Substitutions in a nanobody against fungal nuclear transport factor 2

Our target is nuclear transport factor 2, from fungi: MSDFQAIAVEFVKHYYNTFDTDRASLVGLYRDNSMLTFQGSQHLGAASIAEKLVSLPFQKVQHHYNPPDAQPTANGIIVLVTGQLAVDGDADRPLGFSQAFHLVQDPAGQWFVYNDIFNLVVV

Our starting binder is a nanobody of 123 residues: QVQLVETGGGLVQAGGSLRLSCVASGGAVSSYSMGWFRQAPGKERDFVAGILSGSDTTYYQDSVKGRFTISRDNAKNTVYLQMNSLKPEDTAVYYCKALRFTSDGGLKLLDVWGRGTLVTVSS

This is the structural model for those sequences.
């Protein structure tokens, strides 16, 4: 096993900590060629993605996720996360979710989220 | 900058035990996902054991399960690898690794290796 699994675990911790504390700042994790598919709706580019995430109707959110699965790709790491999220005003009915990320490095070796697919799931 | 120094390597007979230590400076081990890797002569560097930031969940390469234990002592800023029932195939240079993603003008991976410590297991 190489360290792609360890990288994926650390990324997921960072992503959800940022999401749950200041999700507007997630814009810095995406690029102009990144795509988010959120519940079937596609958003291209860091600004459009950040706009979608900020528009979500939560005041407080908390992700409680299982250890992620990861695989190396030609250009990076694909990551699958499953878990539940708790939102304010409905803390006794957590929502199930799955989310897939494709983390890639640019030619300078800097990481970003190239693909992001998010779905709420029935639990 | 976190810096890692491994100690505790040496020559040991098959069936014996060693404890490796990875002492960190310039950062708290509790803030990082930590791992042990090893490299036998002529081989690629292989994952051995990991301990996740936050949860302290541990995970192991199949060949070392039940024989090796990773642990973290935050008060001593140290990660350990307890190696029992050692076999000649465990002979390698053992490396400690720290991982953390941050968002500081974009997604950044802090990816730090120690210098390594040699473990030789004689038959």

The site is mostly helical. The target offers hydrophobic side chains such as I7, F11 and L29 among polar ones such as E10, K13 and H14, with W111 on a strand and D3 in a loop. We number each chain sequentially, without an antibody scheme. All structures and binding effects here are a model's presumably reasonable guesses, not measurements. Each variant is built on the best design so far, which we call the baseline.

We begin in the binder's CDR2 with S53T, which is predicted to be inconsequential for binding. Threonine keeps the hydroxyl and adds a methyl group. Neither the starting design nor this variant can be placed reliably on the target, so we have no contacts to compare, and we keep serine.

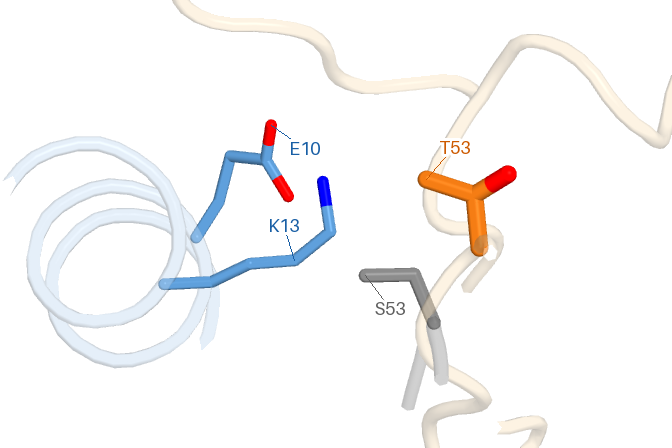
S53T near target E10 and K13, with the old side chain gray, the new one orange and target residues blue. Here and below, any dashes link polar atoms that lie close in one sampled model; the text follows the consensus of the predictions, so the two can differ.

Next we model L107V, in CDR3, and it appears to leave binding about the same. The side chain gets shorter and stays hydrophobic. The binder's placement is still uncertain, and leucine stays.

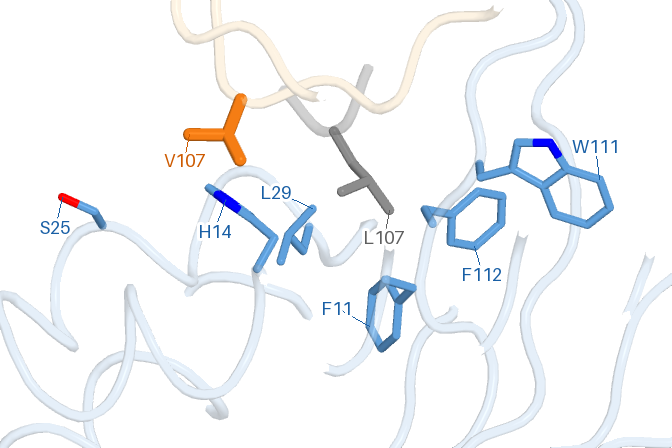
L107V near target F11, H14, L29 and W111.

Introducing S33A into CDR1 lowers the predicted affinity. Alanine lacks serine's hydroxyl, but without a trustworthy complex we can't tie the loss to any particular bond. We set it aside.

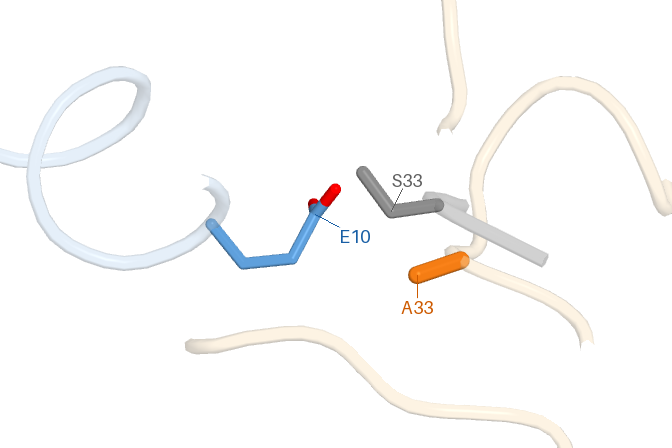
S33A beside target E10.

The L109I variant, in CDR3, is predicted to bind worse than the baseline. Isoleucine is the same size as leucine but branches nearer the backbone. Again the structure is too uncertain to explain the result, and the starting design stands.

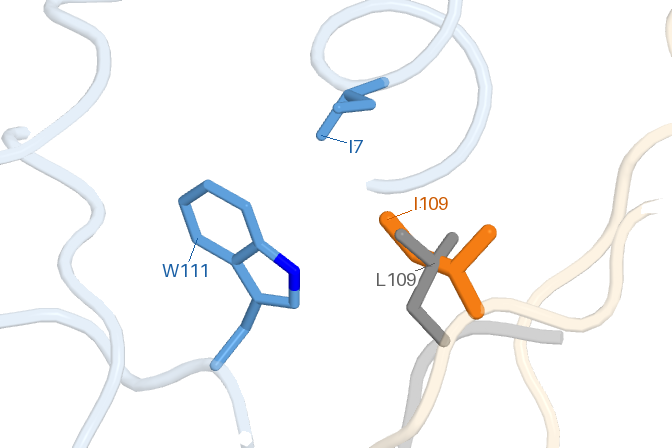
L109I near target I7 and W111.

For predicted binding, S103Q in CDR3 is highly beneficial. The nanobody now takes up a well-defined position. Its Q103 hydrogen bonds to target H14 and to the backbone of target S25, while resting against H14 and L29. Glutamine is longer than serine, and its amide can both donate and accept hydrogen bonds, so it plausibly bridges partners that serine can't reach. This becomes our baseline.

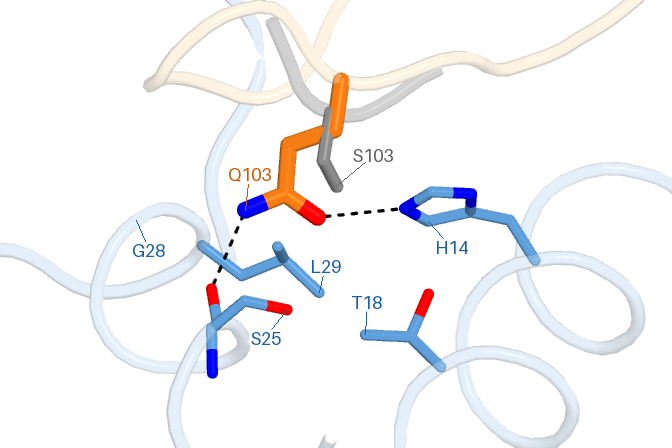
S103Q among target H14, T18, S25, G28 and L29.

When we model S31T in CDR1, binding appears essentially unaffected. Either residue hydrogen bonds to target K13 through its own backbone, which may be why the added methyl matters so little. Binder L107 picks up contact with target H14, to no clear benefit, and we keep S31.

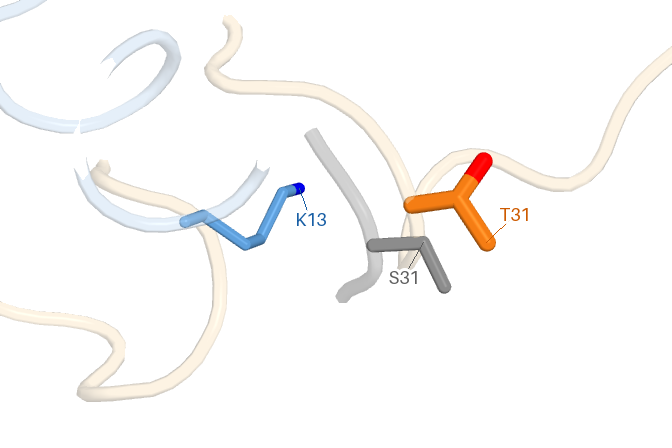
S31T beside target K13.

Putting L107Y into CDR3 sharply lowers the expected affinity. In the baseline, this leucine nestles against target F11, L29 and W111. With tyrosine, the model can no longer place the binder with confidence. A large ring with a polar tip probably doesn't fit that hydrophobic patch. The smaller valine was tolerated, though in a design whose placement was already uncertain. Leucine remains.

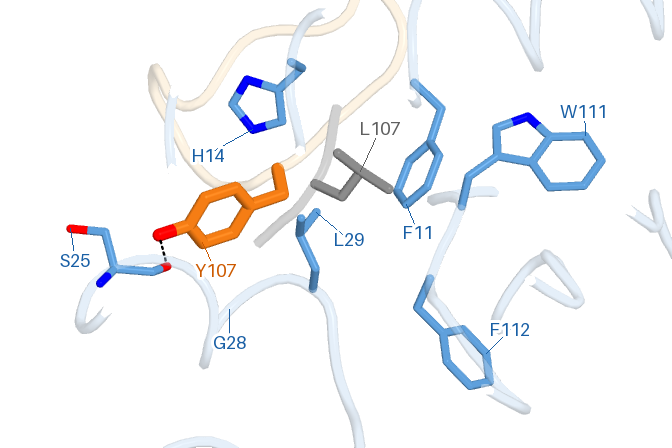
L107Y near target F11, H14, L29 and W111.

Against the baseline, the G106T variant in CDR3 is predicted to bind better. Glycine and threonine alike only graze target G28, so direct contact doesn't explain the gain. Next door, binder L107 now meets target H14, but that also happened with S31T, without an improvement. Perhaps threonine steadies the loop by restricting its backbone. We carry G106T forward with S103Q.

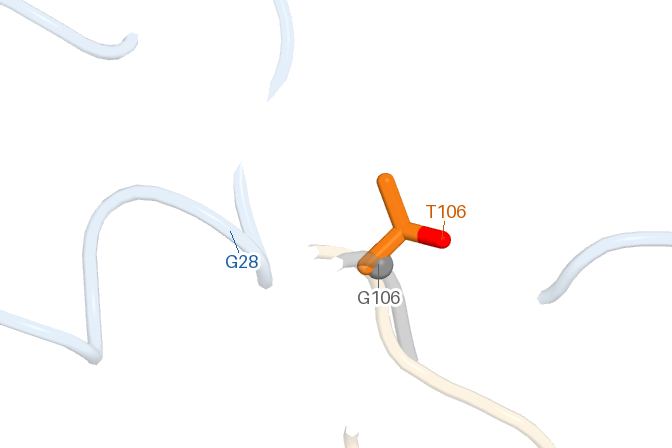
G106T beside target G28.

L99Y, also in CDR3, is computed to be beneficial for binding. Leucine lies against target A6 and I7. Tyrosine keeps those contacts and extends to target D3, touching it and forming a hydrogen bond. The likely advantage is that this spot has a use for the whole side chain, with nonpolar surface for the ring and an acidic partner for the hydroxyl. L99Y joins the baseline.

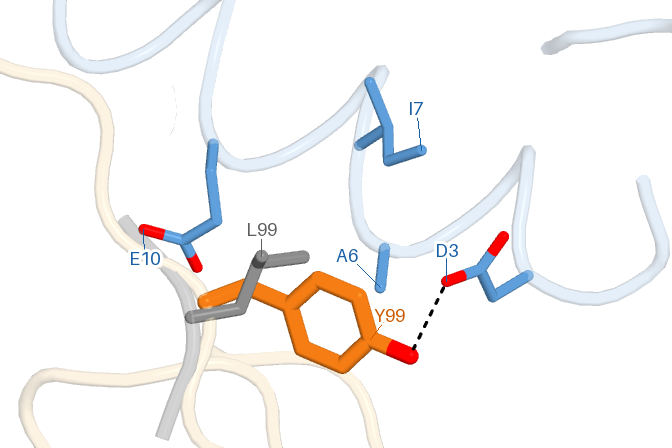
L99Y among target D3, A6, I7 and E10.

Now we model Y59G in CDR2, and it appears to impair binding. The tyrosine leans on target Q5, whereas glycine makes no consistent contact with the target. Losing that packing is the simplest explanation, though a more flexible backbone could contribute. We retain Y59.

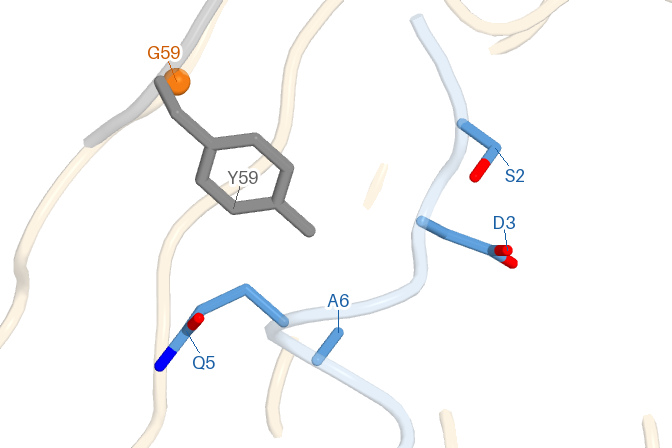
Y59G near target S2, D3, Q5 and A6.

Introducing S53Q into CDR2 greatly lowers the predicted affinity. In the current baseline, S53 hydrogen bonds to target E10 and K13. Glutamine keeps only the bond to K13, and the surrounding contacts shift. Binder S31 loses its backbone bond to K13, and binder S33 loses its backbone bond to E10 along with its contact with target A6.

There are gains, too: binder Y59 reaches target V9, while binder Y99 touches E10 and the backbone of binder F101 bonds to it. These evidently don't compensate. The longer side chain seems to disturb a close polar network, so serine stays.

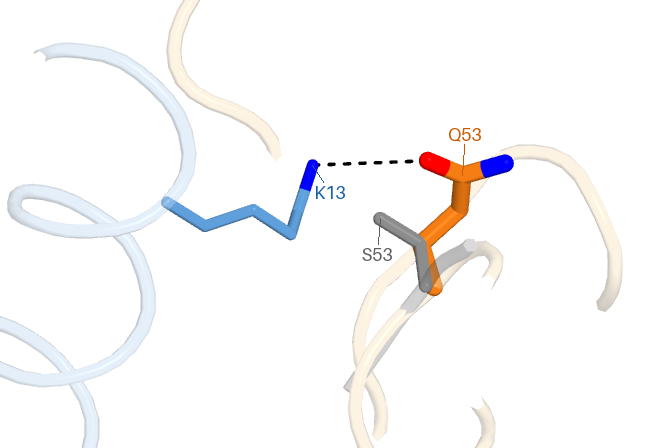
S53Q beside target K13, with the old binder laid onto the new pose.

The G105R variant, in CDR3, is judged far worse than the baseline in modeled binding. Glycine just brushes target G28. Arginine settles against target S25, but binder Q103 gives up its hydrogen bonds to H14 and the S25 backbone, and its contact with L29. The bulky newcomer may be pushing Q103 out of place. We keep glycine.

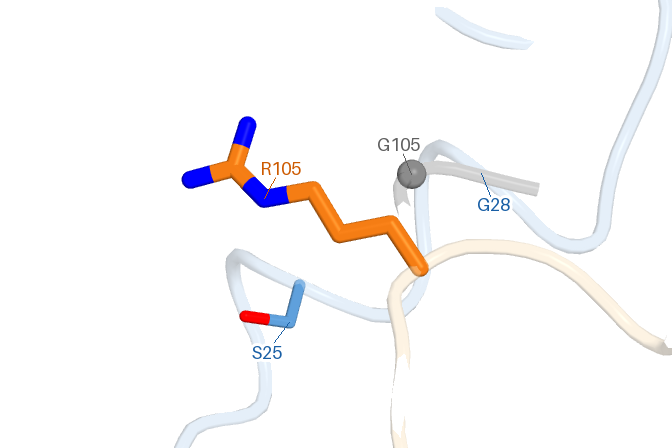
G105R near target S25 and G28.

For predicted binding, S53M in CDR2 is very harmful. Methionine has no hydroxyl to replace serine's bonds to target E10 and K13, and the binder's placement becomes uncertain. Together with glutamine, this suggests that the position needs something both small and polar. The early tie with threonine fits that reading, although it is weak evidence without a reliable structure. The baseline holds.

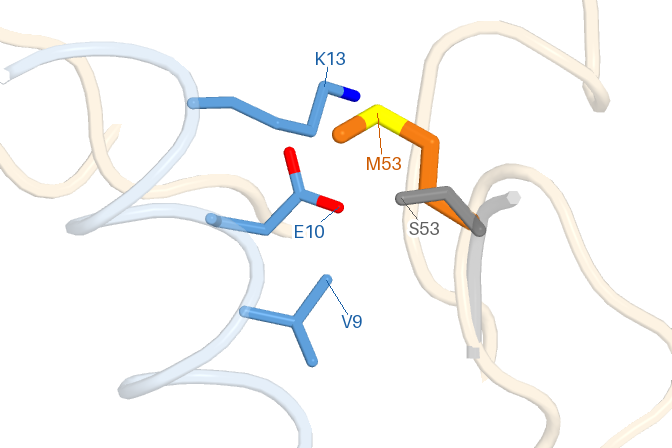
S53M near target V9, E10 and K13, with the variant laid onto the earlier design's pose.

Here we model G105A in CDR3, and it appears to impair binding severely. Alanine only skims target G28 and L29, much as glycine skims G28. Yet binder Q103 again loses its bonds to H14 and the S25 backbone, and binder Y99 leaves target I7. A new contact between binder S55 and target P67 doesn't make up for it. Since even a methyl group is disruptive, the loop may need a backbone shape or a tight fit that glycine allows. G105 stays.

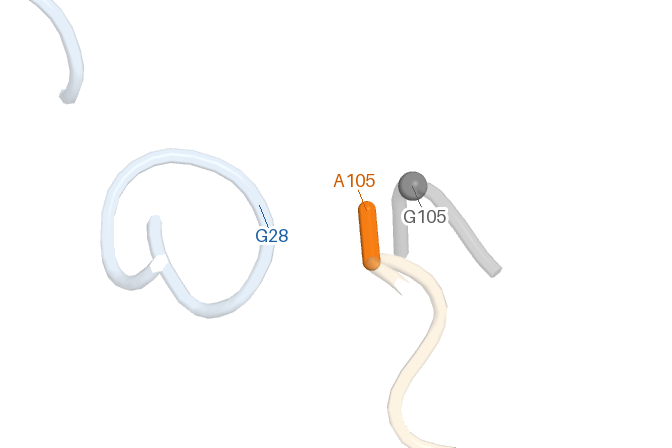
G105A beside target G28.

Introducing L109I again, now into the current baseline, strongly lowers the computed affinity. This time we can see a possible reason. Leucine spans target I7 and W111, while isoleucine touches only W111. The substitution is unfavorable in both backgrounds, which suggests that shape matters here as well as hydrophobicity. We keep leucine.

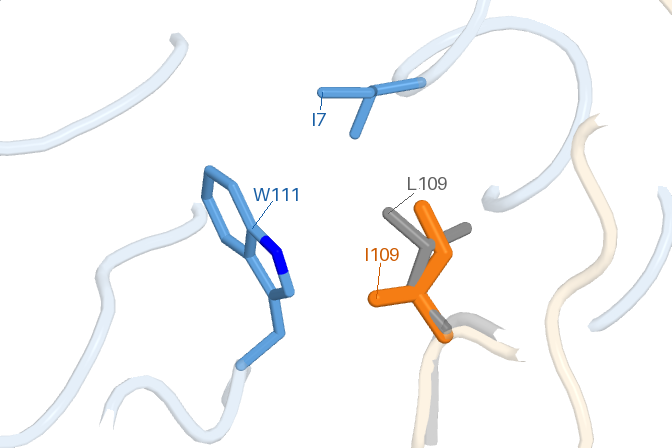
L109I with target I7 and W111.

Compared with the baseline, the F101L variant in CDR3 is expected to bind far worse. Phenylalanine sits among target I7, E10, F11, H14 and W111, and leucine loses I7 and W111 from that set. Binder Y99 also parts from I7, and binder L107 from H14, although binder Q103 gains packing against H14. The broad ring probably both fills this space and supports its neighbors, and we leave it in place.

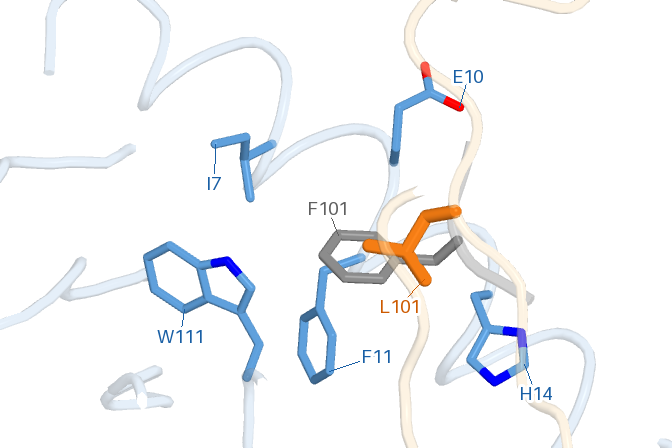
F101L among target I7, E10, F11, H14 and W111.

At the same position, F101I is predicted to be harmful to binding. Isoleucine holds on to target I7, E10, F11 and H14, and keeping I7 may be why it costs less than leucine. But it too misses W111. Once more binder Y99 loses I7 and binder L107 loses H14, and the binder's framework residue F37 comes away from target D3. Neither aliphatic side chain matches the ring, so F101 remains.

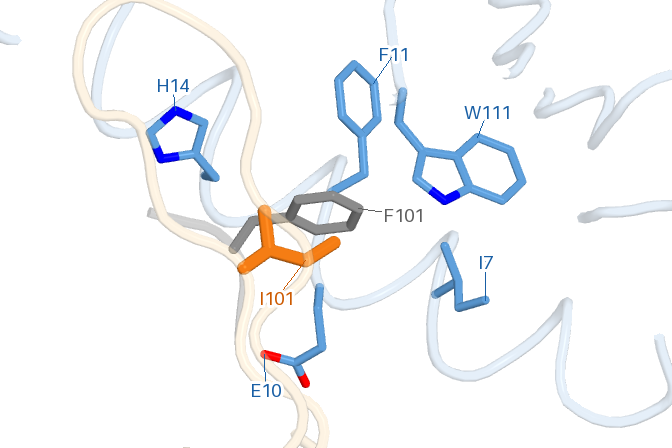
F101I among target I7, E10, F11, H14 and W111.

That makes our best design the one carrying L99Y, S103Q and G106T, all in CDR3. It has a confidently modeled interface and is predicted to bind far better than the start.

Here is its sequence: QVQLVETGGGLVQAGGSLRLSCVASGGAVSSYSMGWFRQAPGKERDFVAGILSGSDTTYYQDSVKGRFTISRDNAKNTVYLQMNSLKPEDTAVYYCKAYRFTQDGTLKLLDVWGRGTLVTVSS

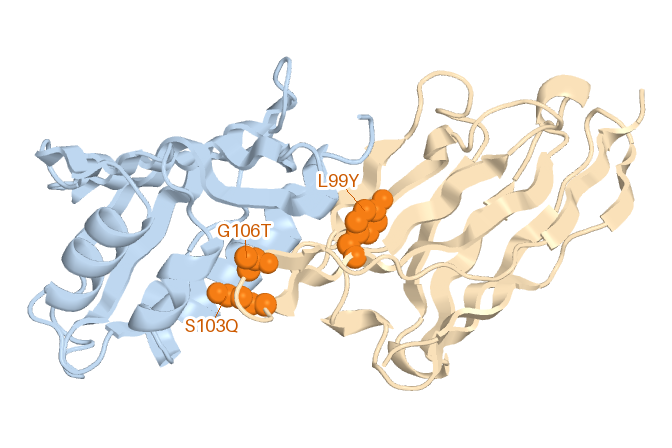
The whole final complex, with the target pale blue, the binder pale orange and the side chains from L99Y, S103Q and G106T as orange spheres.

So what does this target want from a binder? The predictions favor closely fitted hydrophobic cover over target I7, F11, L29 and W111, supplied by a phenylalanine at binder position 101 and leucines at 107 and 109. Around that core they favor polar groups with suitable reach: glutamine at 103 for target H14 and the S25 backbone, a small hydroxyl-bearing residue at 53 for target E10 and K13, and tyrosine at 99 for target D3. They also prefer threonine to glycine at 106, and tyrosine to glycine at 59. In the final model, binder K97 forms a salt bridge with D3 and binder S33 hydrogen bonds to E10, although K97 is never varied.

The predictions argue against long side chains at binder position 53, tyrosine at 107, isoleucine at 109, and removing the hydroxyl at 33 or the ring at 101. And they favor leaving glycine at 105, where a residue that hardly meets the target seems to let Q103 make its bonds.